An arginine, flanked on its helix by two phenylalanines, is the landmark of this site on a PIN domain-containing protein from Oxalobacteraceae. The binder is a nanobody, and numbering runs sequentially along each chain, not by an antibody scheme.

Target sequence: MSLVLFDSNILIDNLEGHAAAVIEIMHYRDAMISSITWVEIACKMDHAGVQRFKKFLADASIQVVHPDDDIMERAALIRGRSLKTPPKLPLLDCIIRATAEVHRRVVITRNPADFGGEGPMVRVPYEIVNGLAINIRPPAP

Starting nanobody: QLQLVESGGGLVQAGGSMRLSCAASRNVVNIVVGWHRQAPGKQRELVAKIAYGYTNYADSVKGRFTISRDNTKNTVYLQMNSLKVEDTAVYYCAAFGFPGFESYWGQGTQVTVSS

Every structure and binding outcome here comes from computation, not experiment. Each mutant is built on and compared with the template, meaning the best design so far.

## Mutant 1: F101N

The predicted effect of F101N is strongly unfavorable for binding. Phe101, in CDR3, sits among target Leu11, Asn14, Leu15, Ile41, Met45, Arg52, Phe53 and Phe56. Asparagine gives no reliable pose, probably because a small polar amide cannot fill this largely hydrophobic pocket.

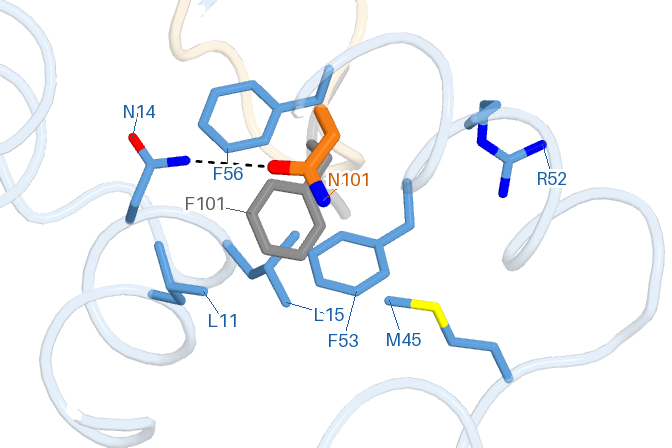
F101N, with the old side chain gray, the new one orange, and target residues including Leu15, Phe53 and Phe56 blue. Only one of the repeated predictions is pictured each time, with dashes for its possible hydrogen bonds; the text goes by what most predictions agree on, which may be fewer bonds.

## Mutant 2: P99I

P99I is predicted to bind much more loosely than the template. Pro99 in CDR3 rests against target Glu16 and Gly17, while the isoleucine mutant cannot be placed confidently. Proline's restricted backbone may help hold the loop's shape.

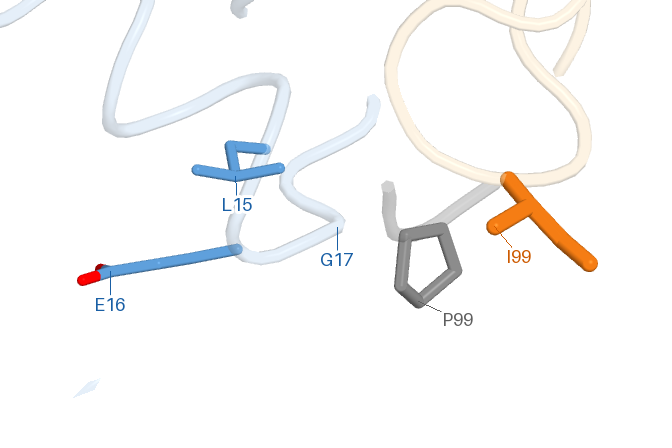
P99I beside target Leu15, Glu16 and Gly17.

## Mutant 3: F98Q

The computed outcome for F98Q is a wash. Phe98 in CDR3 only grazes target Asn14, whereas glutamine hydrogen-bonds to it and contacts Gly17. Other hydrogen bonds appear, but binder Gly100 loses its backbone bond to target Leu15, so gains and losses may cancel. The template stays.

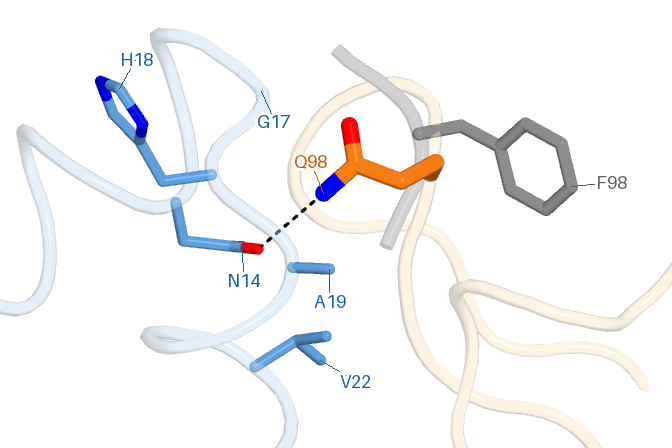
F98Q near target Asn14, Gly17 and His18.

## Mutant 4: F101I

Modelled binding with F101I worsens sharply, and no dependable pose emerges. Isoleucine is hydrophobic too, so the pocket seems to need the reach or flat shape of the Phe101 ring as well.

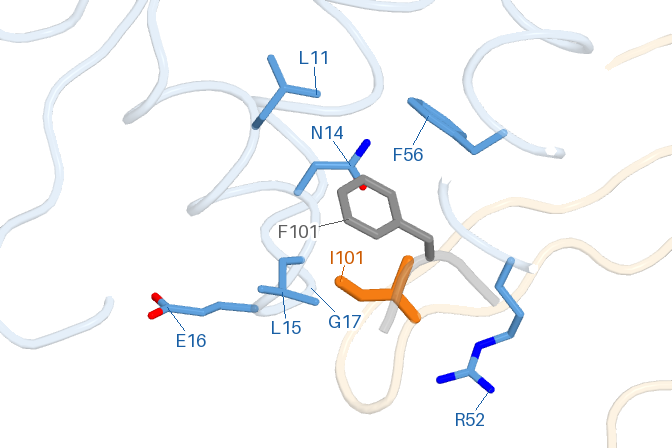
F101I laid onto the template's pose, with target Leu11, Leu15, Arg52 and Phe56.

## Mutant 5: K49V

With K49V in place, predicted binding rises. Lys49 in CDR2 lies against target Met26 and His27 and hydrogen-bonds to the Met26 backbone. Valine makes no consistent contact here, but binder Leu46 now meets Met26, and binder Tyr54 hydrogen-bonds to His27. Removing a long, charged side chain may let its neighbors settle onto this helix. This mutant becomes the template.

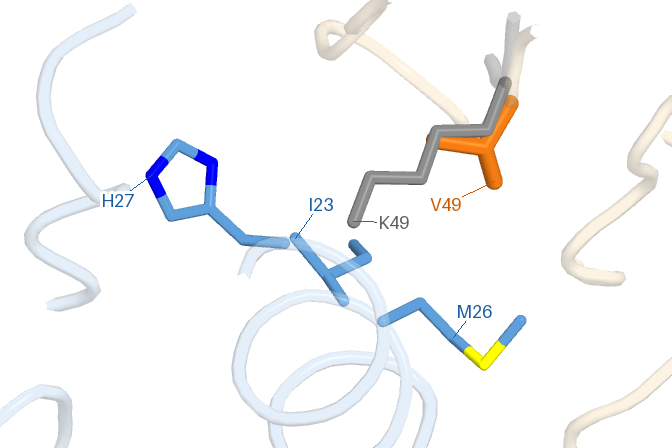
K49V near target Ile23, Met26 and His27.

## Mutant 6: F101L

F101L has a strongly unfavorable computed effect, leaving no trustworthy pose. Leucine is a common stand-in for phenylalanine, but it probably cannot span the target pocket from Leu11 to Met45 as the ring does.

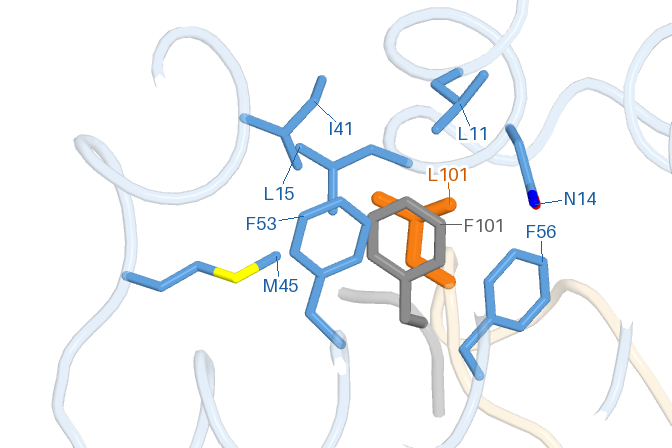
F101L among target Leu11, Ile41, Met45 and Phe56.

## Mutant 7: F98L and F101L

F98L with F101L is predicted to be far looser than the template. Binder Phe98 only brushes target Asn14 and Gly17, while Phe101 fills the pocket, and the double mutant has no convincing pose. F101L alone causes a large loss, so this says little about F98L.

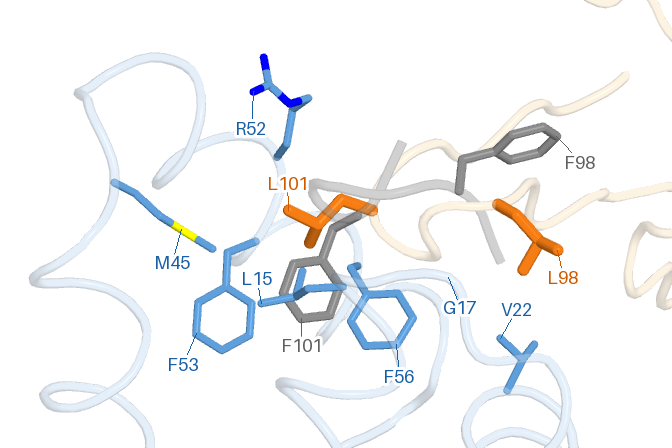
F98L and F101L with target Leu15, Gly17, Phe53 and Phe56.

## Mutant 8: G97N

Against the template, the modelled outcome for G97N is a draw. Gly97 in CDR3 skims target Gly17 and Val22, and asparagine settles against Ala19 and Val22. Binder Val32 gains target Ile23, but binder Pro99 and Phe101 lose Gly17 and Arg52, respectively. The extra side chain seems merely to trade contacts, and it is not kept.

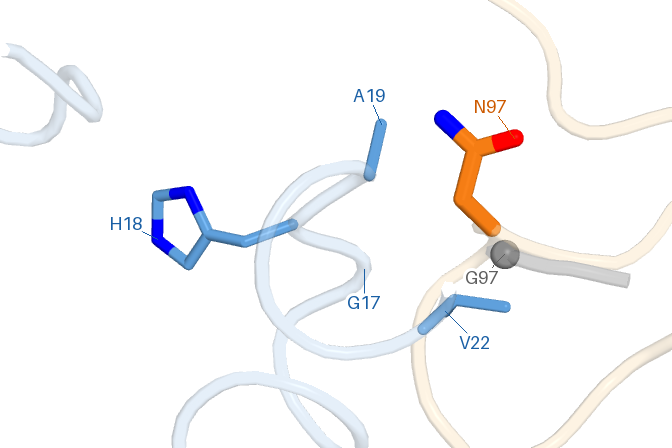
G97N beside target Gly17, His18, Ala19 and Val22.

## Mutant 9: Y54K

Predicted binding with Y54K worsens greatly. Tyr54 in CDR2 lies against target Ile23, Pro138 and Pro139 and hydrogen-bonds to His27. Lysine holds none of these contacts, the pose shifts, and binder Pro99 comes away from target Glu16 and Gly17. A broad ring probably suits this nonpolar patch better than a flexible, charged chain.

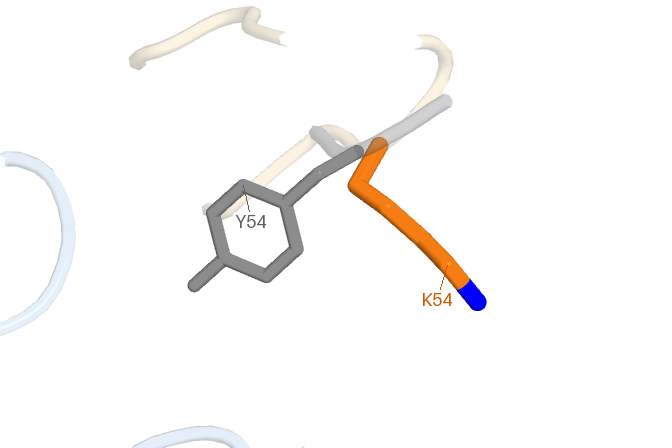
Y54K with the old binder laid onto the new pose, where no target residue is close enough to draw.

## Mutant 10: N56I and G100R

With N56I and G100R in place, computed binding rises. In CDR2, Asn56 hydrogen-bonds to target His27, whereas isoleucine covers Ile23, Met26 and His27, a plausible match for that greasy helix face. In CDR3, Arg100 keeps glycine's backbone hydrogen bonds to target Leu15 and Arg52 and adds packing against Leu15, though it brings a positive charge near Arg52.

Elsewhere, binder Tyr52 gains target Ala19 and Ile23, and binder Tyr54 exchanges its His27 bond and Pro139 contact for Ile136. Neither mutation is tested alone, so the credit cannot be divided. Both go into the template.

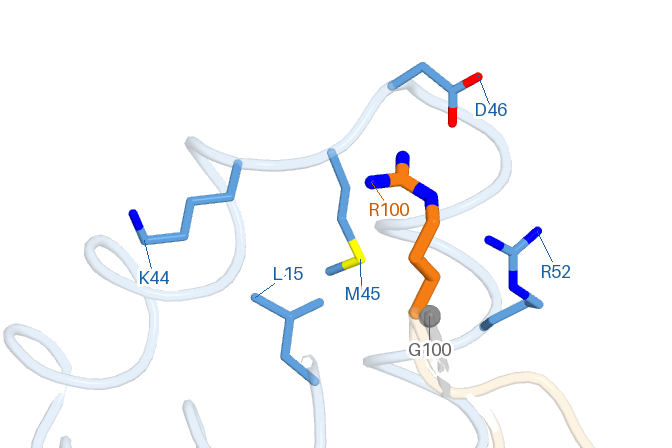
G100R near target Leu15, Lys44, Met45, Asp46 and Arg52.

## Mutant 11: F101L

On the updated template, the predicted effect of F101L is again strongly unfavorable. This time there is a pose to inspect, though a shifted one. Leucine touches target Asn14, Leu15, Phe53 and Phe56 and makes a backbone hydrogen bond to Asn14, but loses Leu11, Ile41, Met45 and Arg52. That supports the idea of an underfilled pocket.

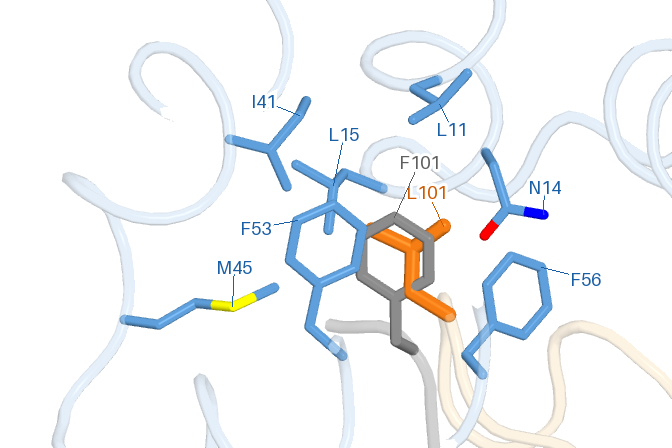
F101L with target Leu11, Leu15, Ile41, Met45, Phe53 and Phe56.

## Mutant 12: Y54A and R100K

Y54A with R100K is expected to bind more loosely than the template. Alanine loses tyrosine's contacts with target Ile136 and Pro138 and scarcely reaches Ile23. Lysine keeps the backbone hydrogen bonds but gives up arginine's packing against target Leu15. Binder Tyr52 also loses contacts. Reduced packing is a likely cause, and either mutation could contribute.

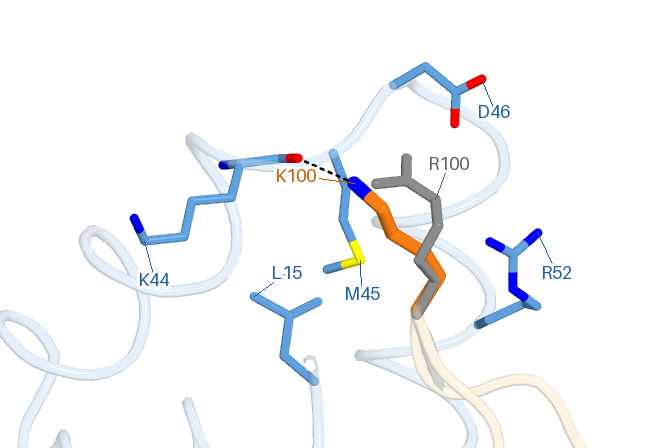
R100K near target Leu15, Met45, Asp46 and Arg52.

## Mutant 13: F98L and F101L

The computed outcome for F98L with F101L, against the current template, is a large loss. As before, a marginal contact at binder position 98 and the pocket-filling ring at 101 change together, and no reliable pose results. The mutations at 56 and 100 apparently cannot compensate.

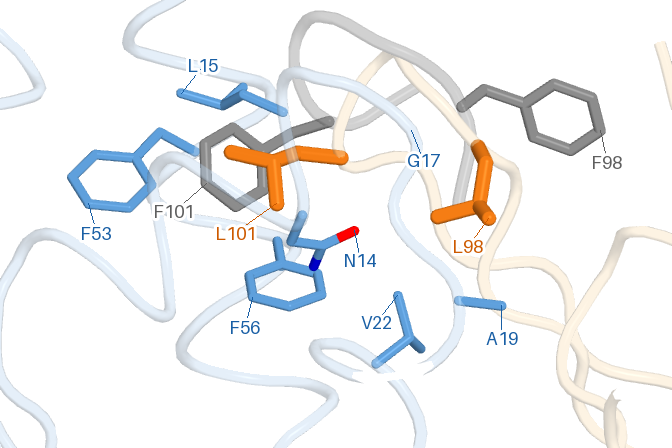
F98L and F101L with target Asn14, Gly17, Phe53 and Phe56.

## Mutant 14: A51L and F98L

Modelled binding with A51L and F98L worsens markedly. In CDR2, Leu51 keeps alanine's contact with target Ile23 and adds Ala19, while binder Leu98 stays as peripheral as phenylalanine. Binder Tyr52 loses Ala19, and framework Arg44 loses a salt bridge to target Asp59, but other contacts appear. Crowding at position 51 is possible, though the contacts do not explain so large a drop or show which mutation causes it.

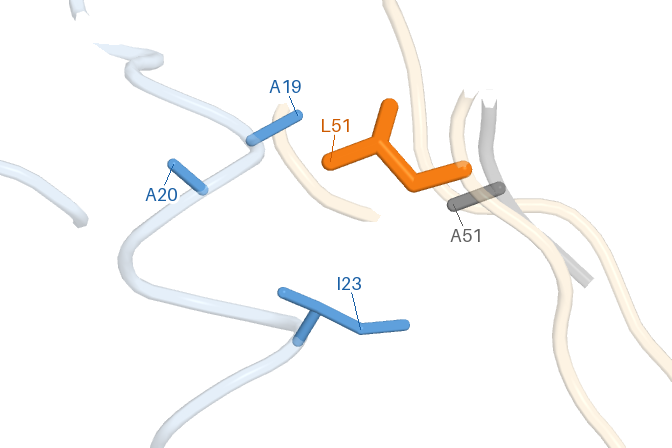
A51L beside target Ala19, Ala20 and Ile23.

## Mutant 15: G97L and E102N

With G97L and E102N in place, predicted binding falls steeply. In the template's CDR3, Gly97 lightly touches target Gly17, His18 and Val22, and Glu102 leans on target Arg52. The mutant cannot be placed with confidence. Leucine may fit poorly where asparagine is tolerated, or losing a negative charge near Arg52 may matter, and the two cannot be separated.

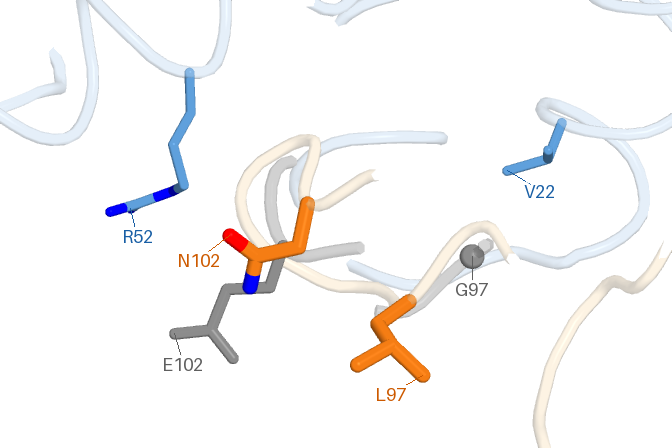
G97L and E102N with target Val22 and Arg52.

## The resulting design

The best design is mutant 10, which carries K49V, N56I and G100R and is predicted to bind far better than the starting nanobody, with a confidently modelled interface.

Final sequence: QLQLVESGGGLVQAGGSMRLSCAASRNVVNIVVGWHRQAPGKQRELVAVIAYGYTIYADSVKGRFTISRDNTKNTVYLQMNSLKVEDTAVYYCAAFGFPRFESYWGQGTQVTVSS

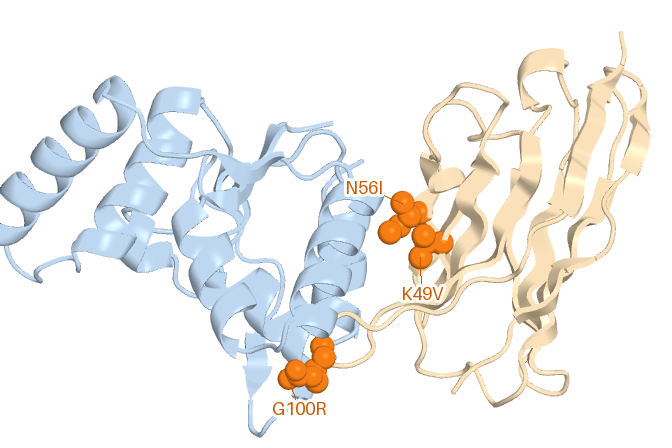
The final complex, with the target pale blue, the binder pale orange, and side chains that differ from the start as orange spheres.

## What this target wants

The predictions favor phenylalanine at binder position 101, filling the pocket around target Leu15, Met45, Phe53 and Phe56. Asparagine, isoleucine and leucine all fall far short. Nearby, they favor proline at 99 and a position 100 backbone that bonds to target Leu15 and Arg52, with arginine there supported in combination with Ile56.

Along the target's Ile23, Met26 and His27 face, they favor uncharged packing from CDR2: valine at 49, which touches Met26 in the final model, isoleucine at 56, and tyrosine at 54 reaching toward target Pro138.

They argue against lysine at binder positions 49 and 54 and, less certainly because those mutations come in pairs, against leucine at 51 or 97 and replacing Glu102. Polar amides at 97 or 98 are tolerated but bring no predicted gain.